# Tuning a nanobody against PurS

The starting design is a 122-residue nanobody, and the model cannot settle on where it sits on its target, the bacterial phosphoribosylformylglycinamidine synthase subunit PurS. Every structure and binding outcome here comes from computer prediction, with no bench measurement behind it.

Target sequence: MFEVKITINLKPTVNNPEGLTIKSSLESLGFSNLNSVRVGKNIIVKIDSDDKNEVILQVEEMCSKLLANPIIEQYEFDINQI

Starting nanobody: QVQLQESGGGSVQPGGSLTLSCAASGYDDDILIEGWFRQAPGKENEGVAAINIVSGRTTYADSVKGRFTISRDNAKDTVYLRMNSLKPEDTAIYYCASSRRVRYRGGDYDYWGQGTQVTVSS

Backbone model:
Amino acid sequence: MFEVKITINLKPTVNNPEGLTIKSSLESLGFSNLNSVRVGKNIIVKIDSDDKNEVILQVEEMCSKLLANPIIEQYEFDINQI
Amino acid sequence: QVQLQESGGGSVQPGGSLTLSCAASGYDDDILIEGWFRQAPGKENEGVAAINIVSGRTTYADSVKGRFTISRDNAKDTVYLRMNSLKPEDTAIYYCASSRRVRYRGGDYDYWGQGTQVTVSS
């Protein structure tokens, strides 16, 4: 069995409205030295397989078909056998 | 021990082409990504292109899309960067790197080569 931790972020050139809202709110609370705030997604998938290469291919397909929009987002993932 | 050796750098005129090579040794089954980075004088490292060794998926920086192509010869553990339509802005030291994580962007790769200079000027 593998645990896959997938991180989905907006590309650096894409505005992150949630991050901008959080930055503004944090500044209102007195955190005034913030250069930037950006928000992404962390998706944890447990896959019942003992073939690491099969898991890599499967997760690539999940990201391409659903988890990430390739126009505005980028992804990475870590794979650990559990 | 993982070692990466770049070659193919040099000087070309604007509009020219170069192909960089990166020969790897000491890889195991846990190296998943190979990539090219570049650093121009006074700038931070920029990810240029990456390839997943298992899936063959490739990614490119927006600044090089349509001009640069990453490819890999699995039998030789060698990754290539074909650079076409070169511009003065492409002048940099180019580094080969590899990672045990599936990571396409960011400079947090595990292994790095020594770098090869690419200069684009008339």

Residues are numbered sequentially along each chain, not by an antibody scheme. Each round changes the running best, initially the starting design.

## Round 1: I33Y, R105N and Y109P

Together, I33Y in CDR1 and R105N and Y109P in CDR3 are predicted to diminish binding. They add an aromatic ring, remove a charge and constrain the backbone, but no reliable placement emerges to show which matters.

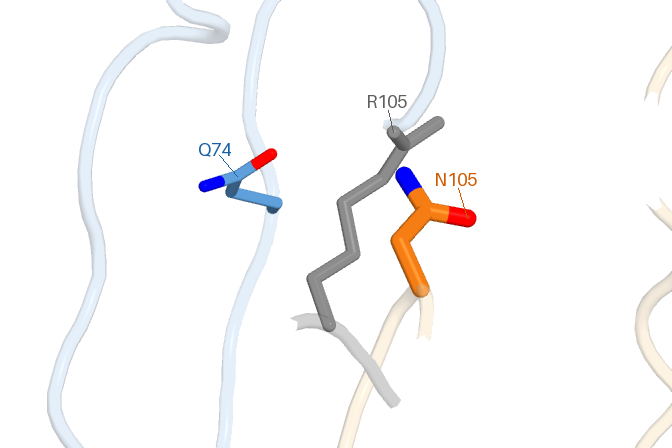
R105N near the target's Gln74, with the old side chain gray, the new one orange and target residues blue. Dashes in these pictures mark polar contacts in a single prediction; only those that persist from model to model count as bonds in the text.

## Round 2: L32S, S55T and R103K

With L32S in CDR1, S55T in CDR2 and R103K in CDR3, the modelled interaction gets weaker. The last two are chemically mild, while the first gives up a hydrophobic side chain. The position on PurS remains uncertain.

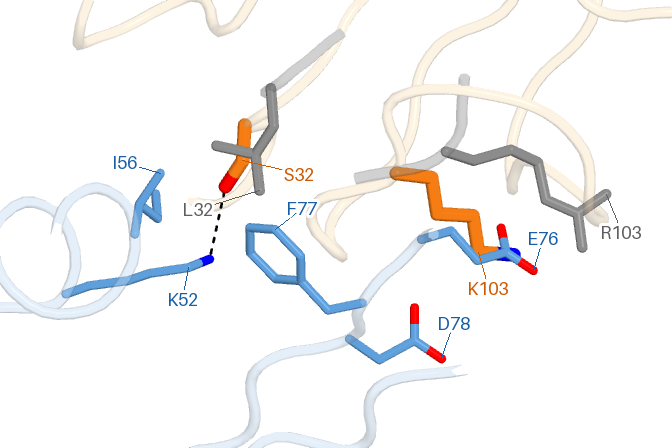
R103K and L32S, with the target's Lys52, Ile56, Glu76, Phe77 and Asp78.

## Round 3: R57S

R57S in CDR2 has a negative predicted effect. A long, positive side chain becomes small and neutral, though there are no trustworthy contacts to compare.

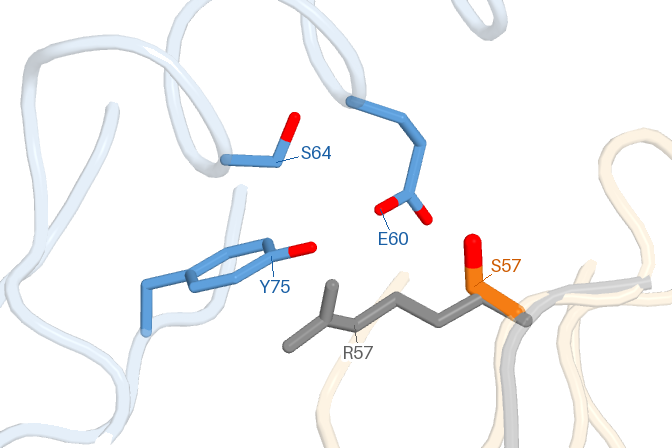
R57S beside the target's Glu60, Ser64 and Tyr75.

## Round 4: R101Y

R101Y in CDR3 is predicted to be harmful. Trading a charge for an aromatic ring leaves the nanobody without a defined site.

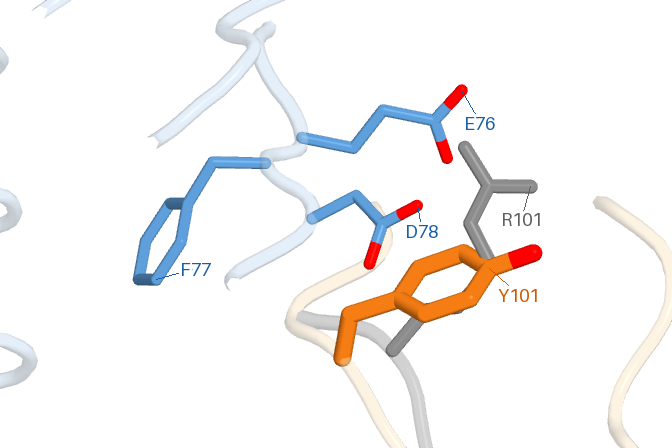
R101Y with the target's Glu76, Phe77 and Asp78.

## Round 5: Y104I

Y104I, also in CDR3, is predicted to diminish binding. Isoleucine is branched and lacks tyrosine's ring and hydroxyl, but the structures are too uncertain to give a reason.

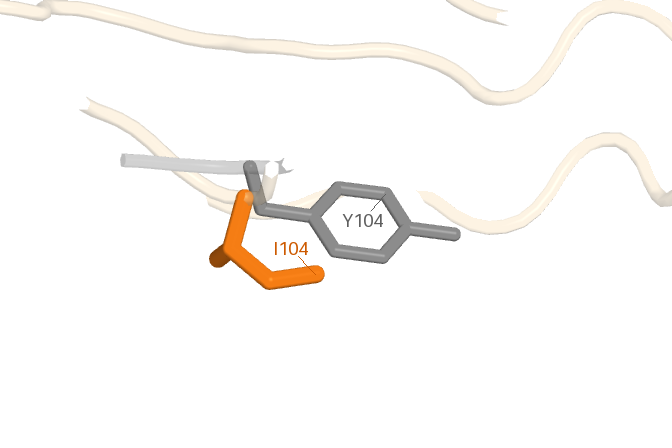
Y104I, with the old binder laid onto the new pose and no target residue close enough to draw.

## Round 6: V54L, S55D and R57Y

The modelled interaction gets weaker with V54L, S55D and R57Y. They make CDR2 more negative without settling its placement, so the starting design remains the running best.

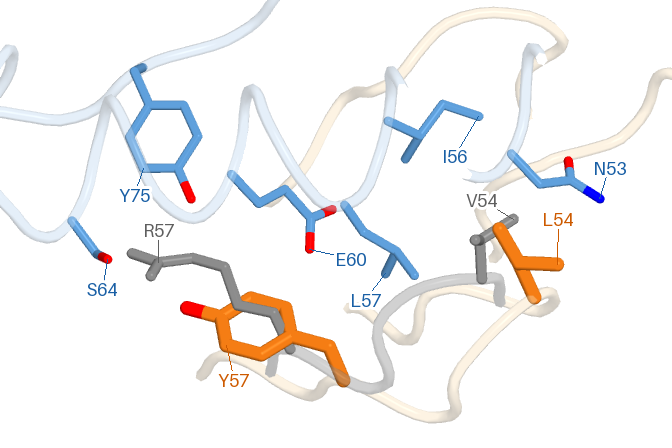
V54L and R57Y, with the target's Asn53, Ile56, Leu57, Glu60, Ser64 and Tyr75.

## Round 7: N52R

N52R in CDR2 is predicted to boost binding, and it becomes the running best. The nanobody now has a confident position, against a PurS helix and strand.

The new Arg52 forms a salt bridge with the target's helical Glu60 and a hydrogen bond to its strand residue Tyr75, packing against both. Arginine's reach and charged, hydrogen-donating tip probably let it tie the two together as the short, neutral asparagine could not.

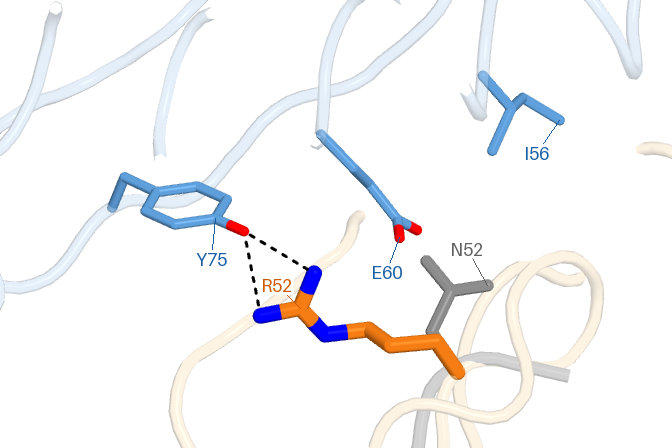
N52R among the target's Ile56, Glu60 and Tyr75.

## Round 8: R52W

R52W is predicted to be very harmful. The model no longer places the nanobody reliably. Tryptophan offers bulk but cannot form the salt bridge with the target's Glu60, suggesting that size alone is not enough.

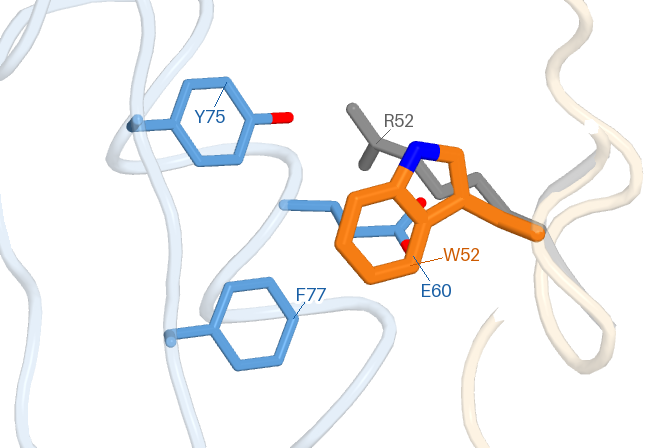
R52W laid onto the earlier design's pose, with the target's Glu60, Tyr75 and Phe77.

## Round 9: L32I

With L32I in CDR1, the modelled interaction gets much weaker. Leu32 rests against the target's Ile56, whereas the variant has no settled position. Isoleucine branches closer to the backbone and may fit differently, but the contacts do not explain so large a loss.

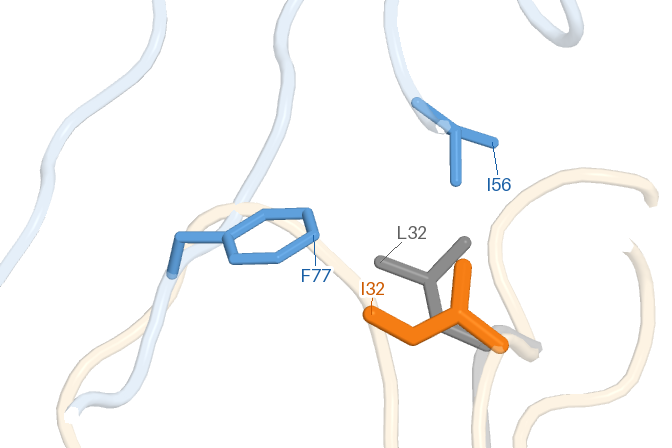
L32I laid onto the earlier design's pose, with the target's Ile56 and Phe77.

## Round 10: R52F, V54Q and V102Y

The predicted effect of R52F and V54Q in CDR2, plus V102Y in CDR3, is strongly negative. The placement becomes uncertain again.

All three replace interface residues. Arg52 links the target's Glu60 and Tyr75, Val54 lies against its Asn53, Ile56 and Leu57, and Val102 packs and pairs backbones with its Phe77. Lost charge, added polarity or added bulk could each be responsible.

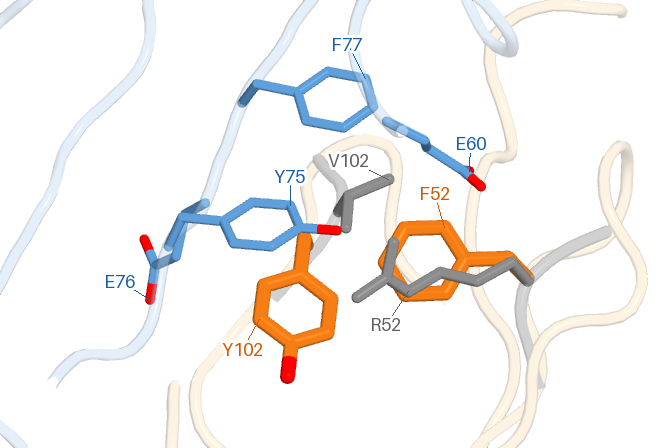
V102Y and R52F laid onto the earlier design's pose, with the target's Glu60, Tyr75, Glu76 and Phe77.

## Round 11: R103Y, Y104N and D108N

R103Y, Y104N and D108N, all in CDR3, are predicted to boost binding greatly, and all three are carried forward.

Tyr103 still lies against the target's Glu76, though without arginine's salt bridge. Where Tyr104 only packed on the target's Gln74, Asn104 also meets Tyr75, hydrogen-bonding to its backbone through both backbone and side chain. The nanobody's Arg105 gains contact with Gln74, while position 108 has no steady partner before or after. Closer pairing with the strand may explain the gain, but no single change can take the credit.

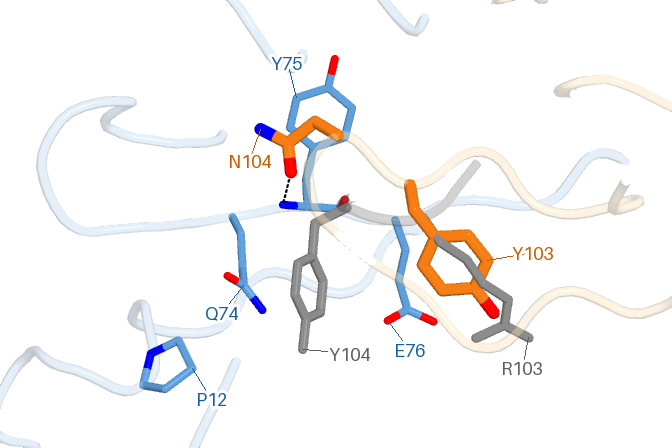
Y104N and R103Y, with the target's Pro12, Gln74, Tyr75 and Glu76.

## Round 12: L32E, R52N and S55F

Combining L32E, R52N and S55F makes the modelled interaction much weaker. The nanobody loses its defined position. A charge replaces the leucine that touched the target's Ile56, the arginine paired with its Glu60 is gone, and a large ring replaces a serine that only grazed its Leu57. Any of these could contribute.

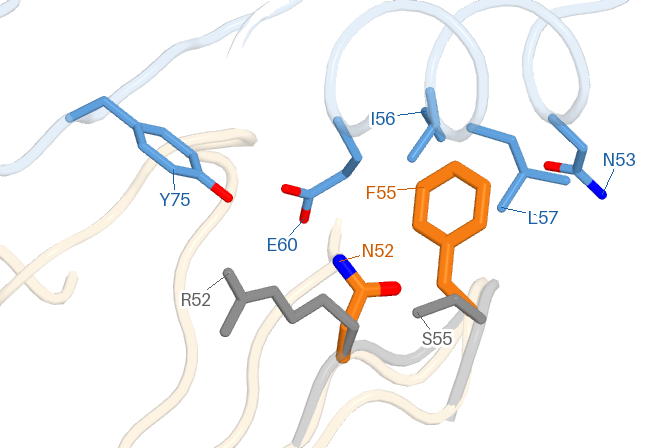
S55F and R52N laid onto the earlier design's pose, with the target's Asn53, Ile56, Leu57, Glu60 and Tyr75.

## Round 13: R52N, Y103R and N104F

R52N, Y103R and N104F together are predicted to diminish binding sharply. No dependable placement survives. The set removes the arginine that reached the target's Glu60, restores arginine opposite its Glu76, and puts a ring where asparagine bonded to its Tyr75 backbone. Both helix and strand contacts are at stake, so the cause cannot be isolated.

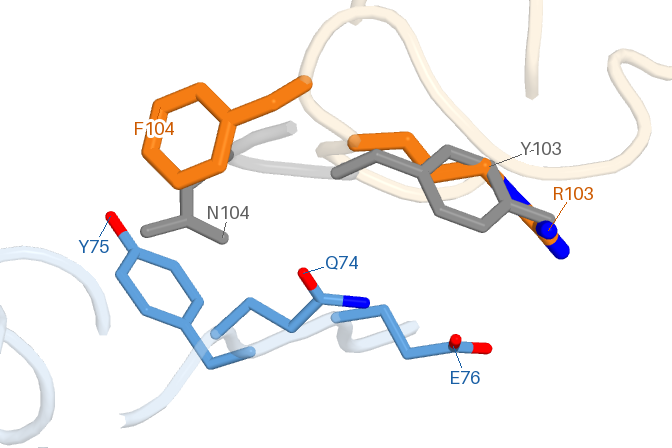
N104F and Y103R laid onto the earlier design's pose, with the target's Gln74, Tyr75 and Glu76.

## Round 14: S55M

S55M in CDR2 has a strongly negative predicted effect. Serine only brushed the target's Leu57, while methionine packs against both Leu57 and Glu60. However, the nanobody's Leu32 loses the target's Ile56, and its Val54 loses Leu57. The longer side chain seems to push its neighbors off the helix.

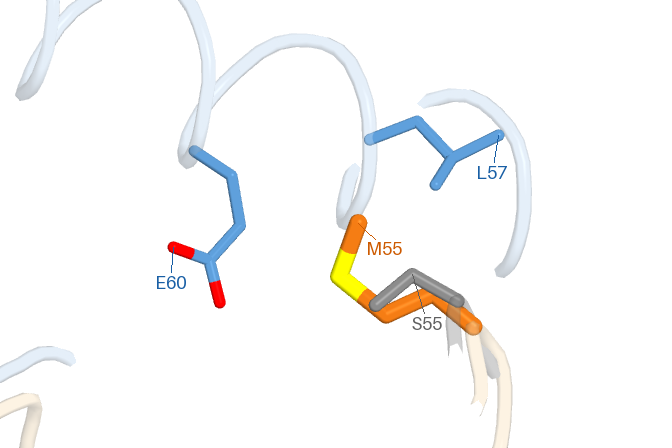
S55M against the target's Leu57 and Glu60.

## Round 15: R100Y

R100Y in CDR3 is predicted to be harmful. Arginine grazed the target's Asp78, and tyrosine makes only glancing contact with Phe77 and Asp78. Losing a positive charge near an acidic residue may matter, though such light contacts explain little.

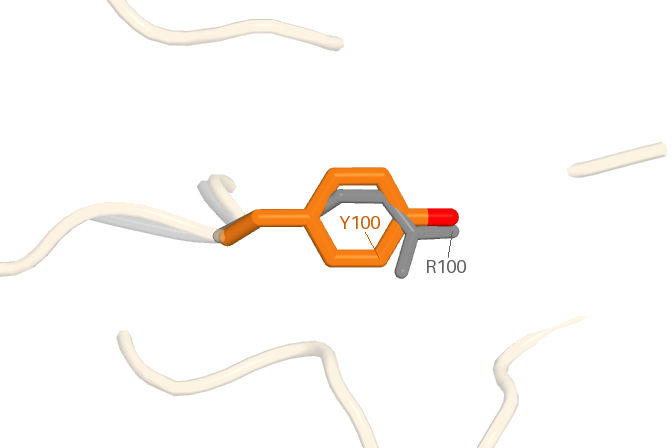
R100Y, with no target residue close enough to draw.

## Round 16: V54I

With V54I in CDR2, the modelled interaction gets weaker. Isoleucine keeps valine's contacts with the target's Asn53 and Ile56 but loses Leu57. Even one extra carbon may spoil the fit against this helix.

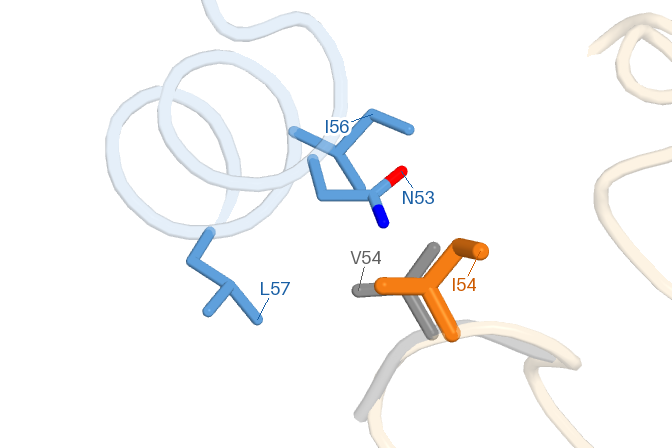
V54I beside the target's Asn53, Ile56 and Leu57.

## Round 17: N104D

N104D in CDR3 is predicted to be helpful, and it joins the running best. Aspartate keeps the packing and backbone pairing with the target's Tyr75, but drops asparagine's side-chain hydrogen bond and its contact with Gln74. That side-chain bond therefore looks dispensable, although the contacts do not show why aspartate is preferred.

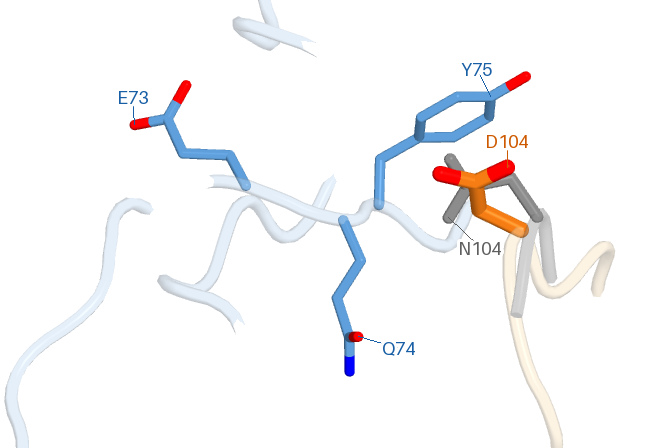
N104D with the target's Glu73, Gln74 and Tyr75.

## Round 18: R52W

R52W, now on the updated running best, is again predicted to diminish binding severely. Without arginine's links to the target's Glu60 and Tyr75, the model cannot place the nanobody confidently. The remodelled CDR3 apparently cannot compensate.

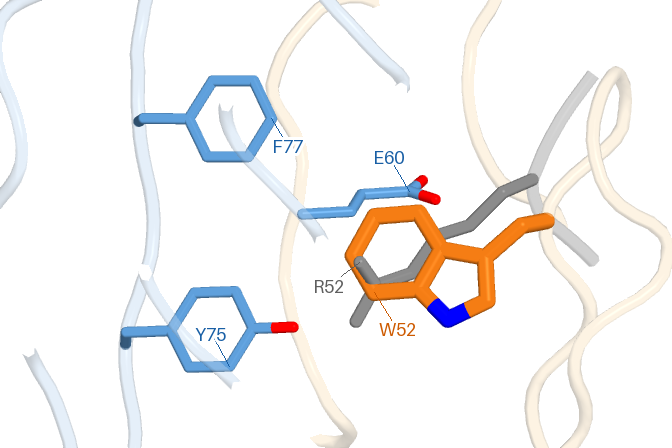
R52W near the target's Glu60, Tyr75 and Phe77.

## Round 19: V54E

V54E is predicted to be very harmful. Glutamate touches and hydrogen-bonds to the target's Asn53 but gives up valine's packing on Ile56 and Leu57. The nanobody's Arg57 gains a salt bridge with the target's Glu60, yet Arg52 loses Tyr75 and Ser55 loses its hydrogen bond to Glu60. A charge seems poorly suited to this hydrophobic patch.

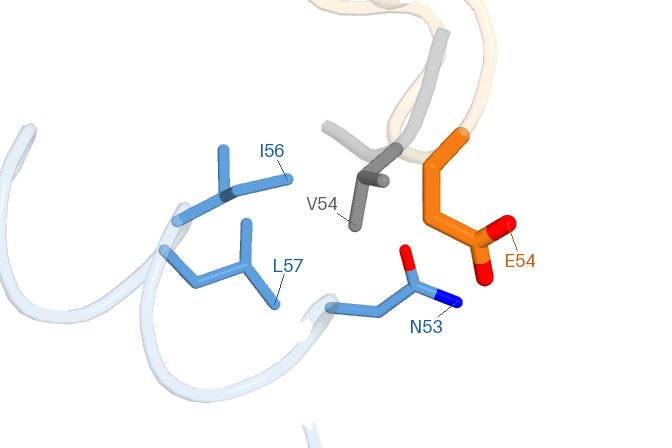
V54E with the target's Asn53, Ile56 and Leu57.

## What PurS wants from a binder

The overall best is the round 17 design, carrying N52R, R103Y, Y104D and D108N. Its modelled interface is confident, and its predicted binding is far stronger than the starting design's.

Final nanobody: QVQLQESGGGSVQPGGSLTLSCAASGYDDDILIEGWFRQAPGKENEGVAAIRIVSGRTTYADSVKGRFTISRDNAKDTVYLRMNSLKPEDTAIYYCASSRRVYDRGGNYDYWGQGTQVTVSS

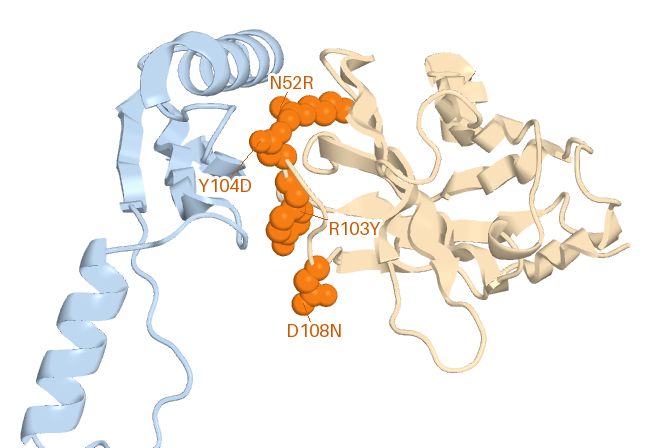
The whole final complex, with the target pale blue, the binder pale orange and side chains that differ from the start as orange spheres.

Along the helix, the predictions favor a long, positive side chain at nanobody position 52, where arginine links the target's Glu60 and Tyr75. They favor closely fitting hydrophobic residues nearby: Leu32 on the target's Ile56, and Val54 on its Ile56 and Leu57. Position 55 appears to suit a small polar residue, with serine hydrogen-bonding to Glu60. The nanobody's Asp30 also pairs with the target's Lys52, and its Arg57 hydrogen-bonds to Tyr75.

Along the strand, they favor backbone pairing, from the nanobody's Val102 to the target's Phe77 and from a compact Asp104 to Tyr75. The nanobody's Arg101 forms salt bridges with the target's Glu76 and Asp78, while Tyr103 rests on Glu76, though its separate contribution is unknown.

The predictions argue against replacing the nanobody's Arg52 or Arg100 with an aromatic residue, putting bulk at 55, or adding size or negative charge at 54. Even leucine to isoleucine at 32 is disfavored. In these models, a new contact is seldom worth displacing the neighbors that already fit.